Reading mutations in a nanobody against an HD/PDEase domain protein

The target is an HD/PDEase domain-containing protein from the fungal order Hypocreales, and the sequence may represent just one domain. The binding site combines helices and loops in its C-terminal part.

Target sequence: MKRPLRQSLRRLVPEHPAALAALDIALSSLPHSIINHSFRVFLYAKAMNASSNEESLPTSPVKTIRIADHVLFVACILHDIGITEKYDSIARRFEVTSADEAANLLRSNGVDEDSIREAWLAISLHSSPGIAEYLPGTVGAMRKAIMAEFGAMDVPENELGEEERDLLLHGQDLERLDIETELGDAIVRQCRKSRTKAPSASWPGVMLRAFEQDPEHVGANKAFWDCS

Starting nanobody: QVQLVESGGGLVQAGGSLRLSCAASGYGLNNFNFGWFRQAPGKEREGVAAMSSTGRYTLYADSVKGRFTISRDKGKNTVYLQMDSLKPEDTATYYCAAGLSMFIMPFYNHWGQGTQVTVSS

Backbone model:
Amino acid sequence: MKRPLRQSLRRLVPEHPAALAALDIALSSLPHSIINHSFRVFLYAKAMNASSNEESLPTSPVKTIRIADHVLFVACILHDIGITEKYDSIARRFEVTSADEAANLLRSNGVDEDSIREAWLAISLHSSPGIAEYLPGTVGAMRKAIMAEFGAMDVPENELGEEERDLLLHGQDLERLDIETELGDAIVRQCRKSRTKAPSASWPGVMLRAFEQDPEHVGANKAFWDCS
Amino acid sequence: QVQLVESGGGLVQAGGSLRLSCAASGYGLNNFNFGWFRQAPGKEREGVAAMSSTGRYTLYADSVKGRFTISRDKGKNTVYLQMDSLKPEDTATYYCAAGLSMFIMPFYNHWGQGTQVTVSS
Repeated sequence: MKRPLRQSLRRLVPEHPAALAALDIALSSLPHSIINHSFRVFLYAKAMNASSNEESLPTSPVKTIRIADHVLFVACILHDIGITEKYDSIARRFEVTSADEAANLLRSNGVDEDSIREAWLAISLHSSPGIAEYLPGTVGAMRKAIMAEFGAMDVPENELGEEERDLLLHGQDLERLDIETELGDAIVRQCRKSRTKAPSASWPGVMLRAFEQDPEHVGANKAFWDCS
Repeated sequence: QVQLVESGGGLVQAGGSLRLSCAASGYGLNNFNFGWFRQAPGKEREGVAAMSSTGRYTLYADSVKGRFTISRDKGKNTVYLQMDSLKPEDTATYYCAAGLSMFIMPFYNHWGQGTQVTVSS
């Protein structure tokens, strides 16, 4: 099944074979809500990445590199690809599976190994609250983009262009379509088939346990409802 | 940017009904999840009911399940909480909130001022 892509979204795609290949995979494999979510994450991650370029800490032990926009796009557009049925039999968490797919695609398109490693880490750690957002470079930027996507962090608005801000604000081409619930249900569906994807100290593990306590309640993020 | 105004609170006898309204205004309202929260004196604020941005998903606290119904008006930006079979334990200030996360109260970034519901025995 192919998803149509609005012209406004196509203009956001970096002109690079790797980005075009990743987009094709996303349009043929991911539901509309996750495609839109991934584009929003890309816009937020670009903004977070631009803001952090001047925040070099002399004492930081963590080295990072700048990655090209097309590498960032591949990381963002594929970061949830591991939740699709194609990967149900893979024993690893969907985050790692997604990272592996992005790395393979980038390598096939001649991207340097340091940039590939940065993208792999950003994808693998994107669901690691309390750690990943404190990492420098793309890993931190992508984690912060996920936080902004769900309202946990403000985006640096001065790093967004007017067209990007209008697209995010008015939402016709980037409608959310219940992304939080849709994504949560997809994760639980997959983890029910393969429990090794849901270690107890992980986001998928928390969600699977919550589903098992109340299977009639949909929206797998429901594990956090009572923590409010 | 997003503004929420509650109405419909009041005094009601146990077993009675009330319907709370939340009028929302601003940009991008079709992308927000809406929730009803309540806070009784001396207690922490708690979630009561929530509805996803499309209306497809709803949640209820166990204490109100089967008695309360969250809904929205098609064509208007108004969210409702129908409260039936009210109990004295339901006495609280009720708040409407909007956010990009349905399930986590700190991620509801926009809040109304609240409306008082008092249920007498």

Every structure and binding outcome here comes from computation, not experiment. Numbering runs sequentially along each chain, without an antibody scheme. Mutations are always in the 121-residue nanobody, and any residue numbered higher is the target's.

Initially, CDR1 lies against target L169, H170 and R176, CDR2 bonds to the acidic D178 and E182, and CDR3 bonds to E180 amid contacts with F150, A152 and F224. Each variant is made from, and compared with, the best design so far, called the incumbent.

1. Problem: What does A to Y at position 50, in CDR2, do? Solution: It brings a predicted loss. Alanine grazes target W225, whereas tyrosine finds no lasting partner, and the hydrogen bonds from binder S101 and M102 to target E180 disappear. The bulky ring may disturb the neighbouring CDR3.

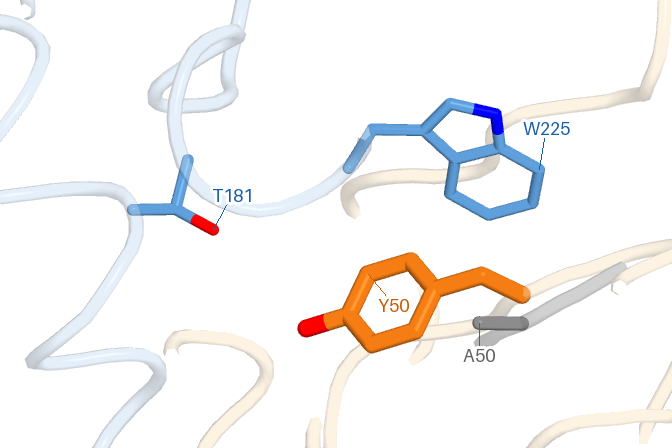
A to Y at position 50 near target T181 and W225, with the old side chain gray, the new one orange and target residues blue. These views use one predicted model apiece and draw its polar contacts as dashes; the text counts only contacts that most of the models share.

2. Problem: How does the design fare with L to S at position 59 in CDR2 and M to N at position 105 in CDR3? Solution: The predicted loss is large, and no reliable pose emerges. L59 rests on target H217 and W225, while M105 has no stable contact. Removing leucine's hydrophobic surface is a plausible cause, but the mutations are not separated.

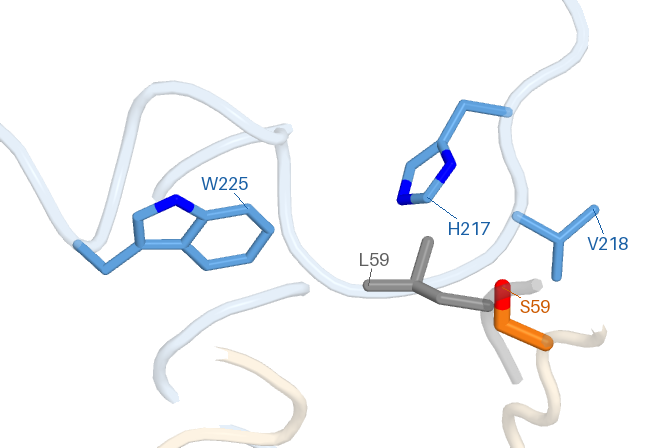
L to S at position 59, with target H217, V218 and W225.

3. Problem: What follows from I to G at position 104 and M to I at position 105, both in CDR3? Solution: A predicted loss follows. Isoleucine's contact with target F224 gives way to glycine brushing N221 and A223, and I105 only skims A223. The nanobody shifts, finding contacts with F150, W203 and D226 but giving up the hydrogen bonds from L100 to target R176 and S101 to target E180. Glycine's flexibility may loosen the loop.

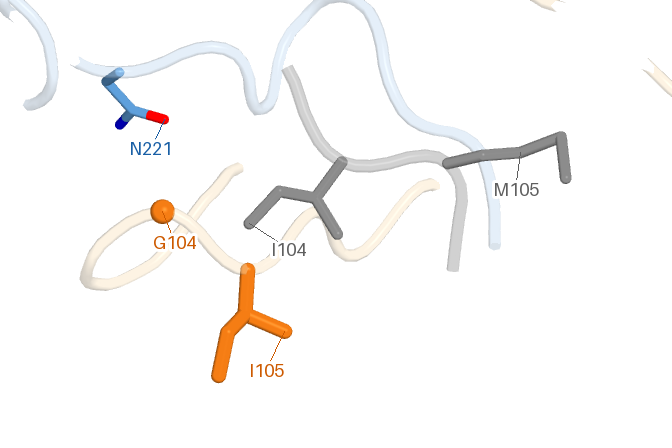
I to G at position 104 and M to I at position 105 near target N221, with the old binder laid onto the new pose.

4. Problem: What happens in CDR2 with T to S at position 54 and Y to I at position 57? Solution: The result is a large predicted loss, with no dependable placement. In the incumbent, T54 lies against target L177 and bonds to D178, while Y57 covers D178, T181 and V218 and bonds to E182. Serine lacks threonine's methyl and isoleucine lacks tyrosine's ring and hydroxyl, so either could be responsible.

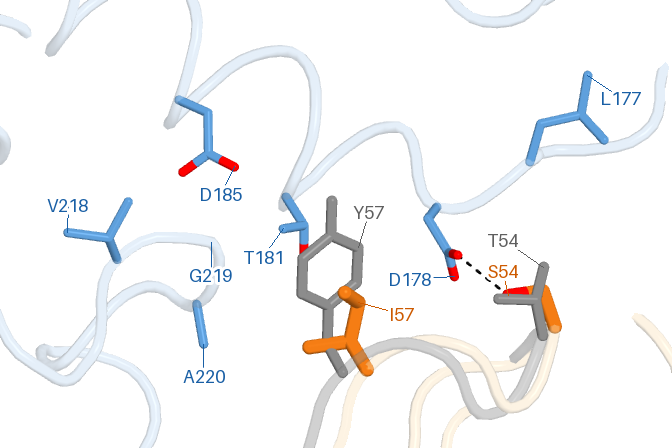
T to S at position 54 and Y to I at position 57, with target residues including L177, D178, T181 and V218.

5. Problem: What is the effect of I to P at position 104? Solution: Predicted binding is essentially unchanged, and the incumbent stays. Proline only grazes target F224 and D226, where isoleucine sits firmly on F224. Its rigidity may compensate for the lighter contact.

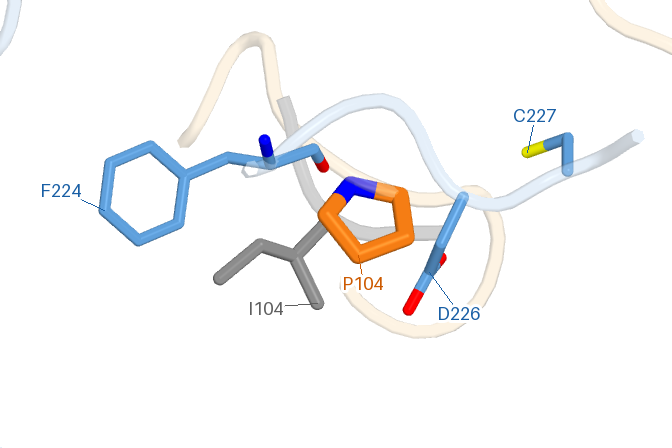
I to P at position 104, with target F224, D226 and C227.

6. Problem: How do Y to W at position 27 and N to S at position 30, in CDR1, compare? Solution: The prediction is about level, so neither is kept. Tryptophan retains tyrosine's contact with target H170 but not L169, and serine drops asparagine's faint contact with E175. This edge appears to tolerate some change.

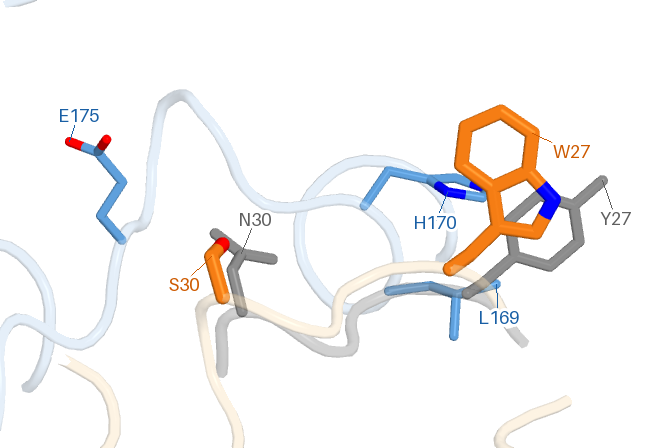
Y to W at position 27 and N to S at position 30, with target L169, H170 and E175.

7. Problem: What comes of T to S at position 54 together with F to R at position 103, in CDR3? Solution: This variant suffers a large predicted loss and has no trustworthy pose. The incumbent's F103 lies against target E180 and N221, where flexible, charged arginine may be a poor substitute for a flat ring. However, S54 also appears in variant 4 and could explain both results.

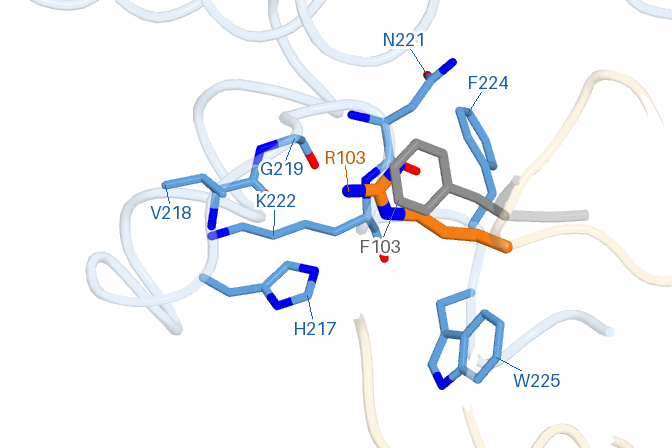
F to R at position 103, laid onto the earlier design's pose, with target residues including N221, K222, F224 and W225.

8. Problem: What about T to I at position 54 with L to F at position 59? Solution: The predicted loss is large, leaving the pose uncertain. Isoleucine cannot supply threonine's side-chain hydrogen bond to target D178, and phenylalanine may crowd leucine's place beside H217 and W225. Their separate effects are unknown.

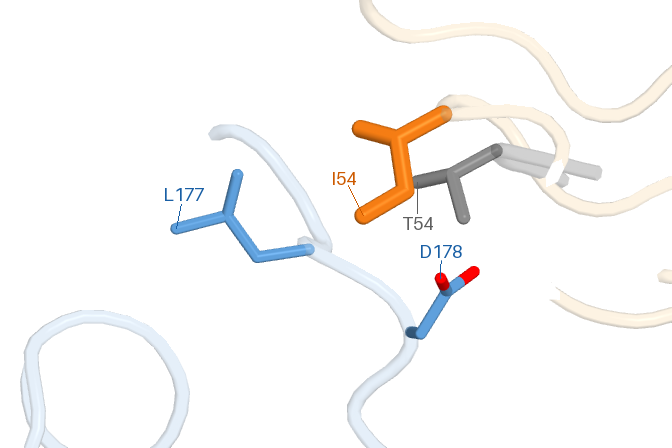
T to I at position 54, with target L177 and D178.

9. Problem: What results from R to S at position 56 in CDR2 and M to P at position 105? Solution: A large predicted loss results, without a credible bound arrangement. Serine cannot reproduce arginine's salt bridge to target E182. Proline replaces a residue with no stable contact, but could also distort the CDR3 backbone.

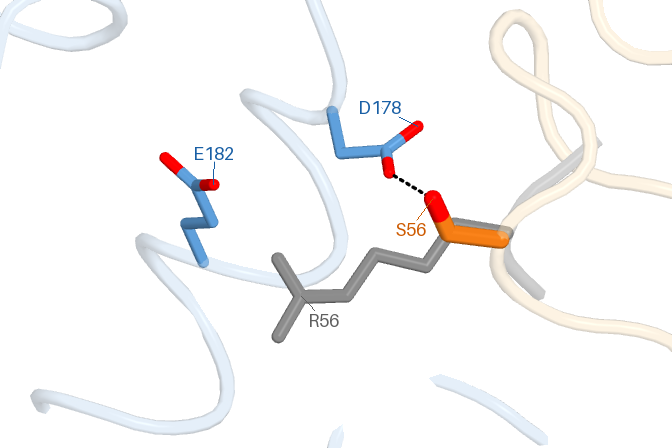
R to S at position 56, with target D178 and E182.

10. Problem: How does the design respond to N to M at position 31 in CDR1 and I to R at position 104? Solution: It shows a predicted gain and becomes the incumbent. Methionine gives up asparagine's hydrogen bond to the backbone of target R176, but lies against both R176 and G171. Arginine only brushes W203 and F224, trading away isoleucine's firmer hold on F224. Methionine's wider reach may help, although the credit cannot be divided.

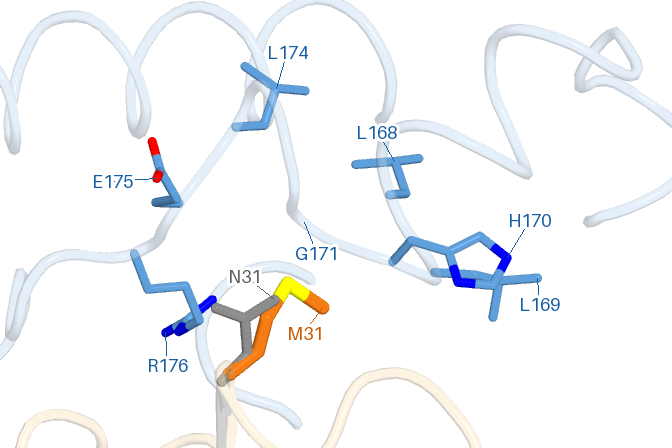
N to M at position 31, with target residues including L168, L169, G171 and R176.

11. Problem: What do M to R at position 105 and F to L at position 107, in CDR3, achieve? Solution: They give a predicted gain, and both are carried forward. The incumbent's M105 touches target C227, whereas arginine meets D226, whose negative charge may suit it. Leucine preserves phenylalanine's contact with A152. Binder R104 also settles onto target F224 and L59 reaches K222, so the benefit may be partly indirect.

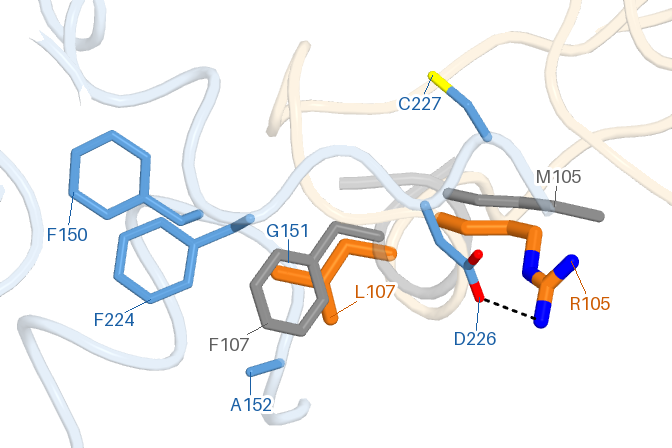
M to R at position 105 and F to L at position 107, with target residues including A152, F224, D226 and C227.

12. Problem: What does S to R at position 101, in CDR3, do? Solution: It causes a large predicted loss, and no convincing pose remains. Serine hydrogen-bonds to target E180. Although arginine offers the opposite charge to glutamate, it is probably too long for a space that fits a small hydroxyl.

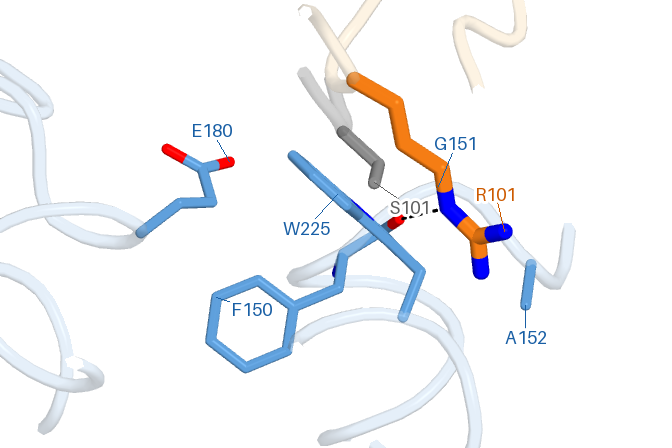
S to R at position 101, with target residues including F150, E180 and W225.

13. Problem: How do R to T at position 104 and L to M at position 107 fare? Solution: Together they produce a large predicted loss. Threonine leaves target F224 and merely skims W203, while methionine keeps leucine's contact with A152. Binder L59 reaches F224, but S101 and M102 lose their bonds to target E180, and F103 loses a backbone bond to W225. The disturbance seems to spread along CDR3.

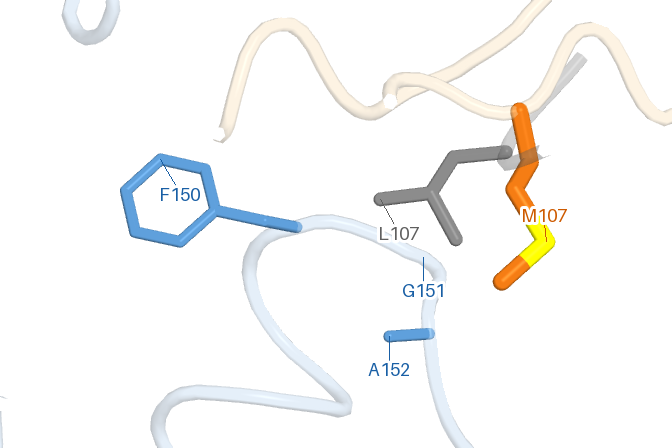
L to M at position 107, with target F150, G151 and A152.

14. Problem: What is the effect of R to A at position 104 alone? Solution: The outcome is a predicted loss. Alanine scarcely reaches target F224, and a new contact from binder R105 to target S228 does not compensate. Arginine's long side chain probably helps by lying against the aromatic ring, though proline's neutral result on the starting design shows that length is not everything.

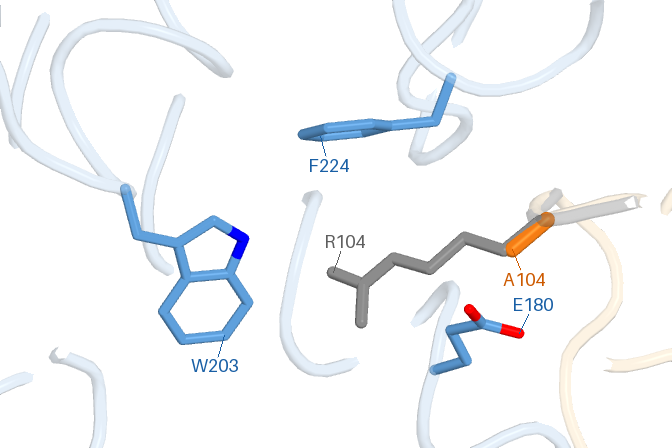
R to A at position 104, with target E180, W203 and F224.

15. Problem: What follows from Y to F at position 27 and L to F at position 107? Solution: There is a predicted loss. F27 lies on target L169 and bonds through its backbone to H170, which tyrosine rests against. F107 adds G151 to leucine's A152 contact. Binder G26 and N30 gain backbone bonds, but M31 leaves target G171 and R176, and L59 leaves H217. The CDR1 rearrangement may be costly, though these mixed contacts do not settle the cause.

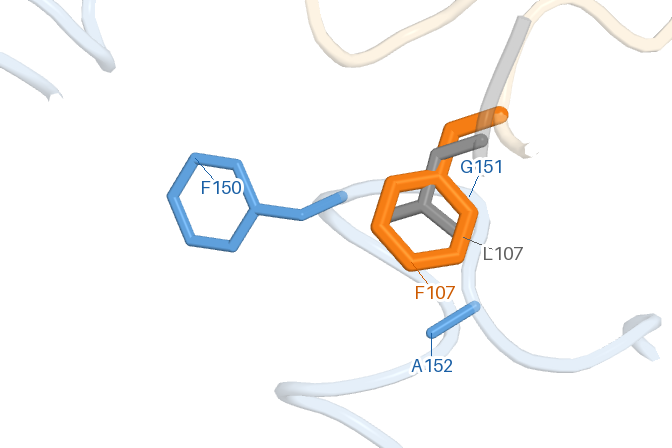
L to F at position 107, with target F150, G151 and A152.

16. Problem: What happens with Y to H at position 108, in CDR3? Solution: The predicted loss is large. Tyrosine only brushes target W225, whereas histidine lies along G151 to D154 and bonds to D154 and the A152 backbone. Binder R56 gains a salt bridge to target D178, but S101 loses E180, M31 loses R176 and L59 loses K222. The new contacts appear to come at the expense of more valuable ones.

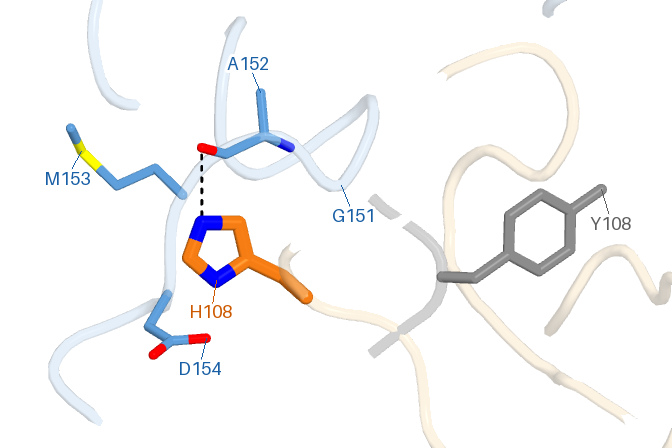
Y to H at position 108 with target G151, A152, M153 and D154, the old binder laid onto the new pose.

17. Problem: What does F to Y at position 103 do? Solution: It yields a predicted gain and becomes the incumbent. Tyrosine keeps phenylalanine's contacts with target E180, G219, N221 and K222 and its backbone bond to W225, while adding a hydrogen bond to T181. Binder R105 and Y108 also close onto W225, although L59 leaves H217. The hydroxyl probably helps by finding a partner without displacing the ring.

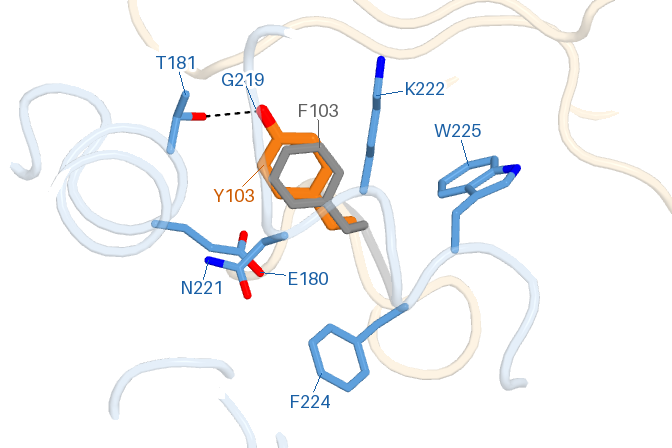
F to Y at position 103, with target residues including E180, T181, N221 and W225.

The best design overall is variant 17, a large predicted gain over the start with a confidently modelled interface. It carries M31, Y103, R104, R105 and L107.

Final nanobody: QVQLVESGGGLVQAGGSLRLSCAASGYGLNMFNFGWFRQAPGKEREGVAAMSSTGRYTLYADSVKGRFTISRDKGKNTVYLQMDSLKPEDTATYYCAAGLSMYRRPLYNHWGQGTQVTVSS

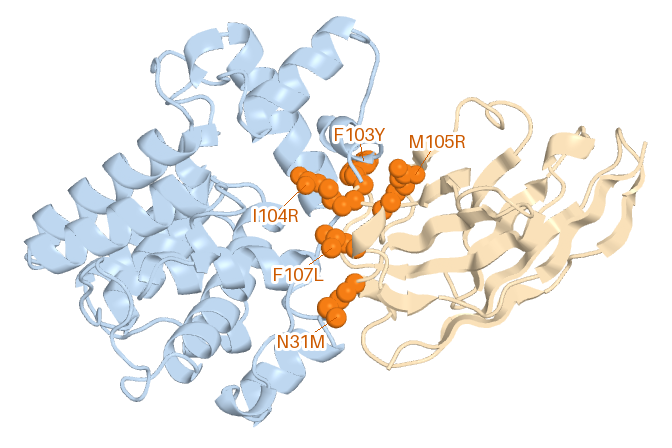
The whole final complex, with the target pale blue, the binder pale orange and side chains that differ from the start as orange spheres.

The predictions favor a binder that satisfies the target's acidic stretch. Small hydroxyl residues at binder positions 52 and 54 meet D178, arginine at 56 pairs with E182, and S101 and the backbone of M102 hold E180. Every variant that loses the S101 bond shows a predicted loss. Support for T54, R56, Y57 and L59 is less direct, since each changes only in paired mutations.

Around these bonds, the predictions favor tyrosine at binder position 103 to reach target T181, and arginine over alanine at 104 against F224. Methionine at 31 near R176, arginine at 105 near W225 and leucine at 107 on A152 belong to the favored combination, without individual proof. They disfavor tyrosine at 50, arginine at 101, histidine at 108, and in general new contacts obtained by giving up the bonds to target E180.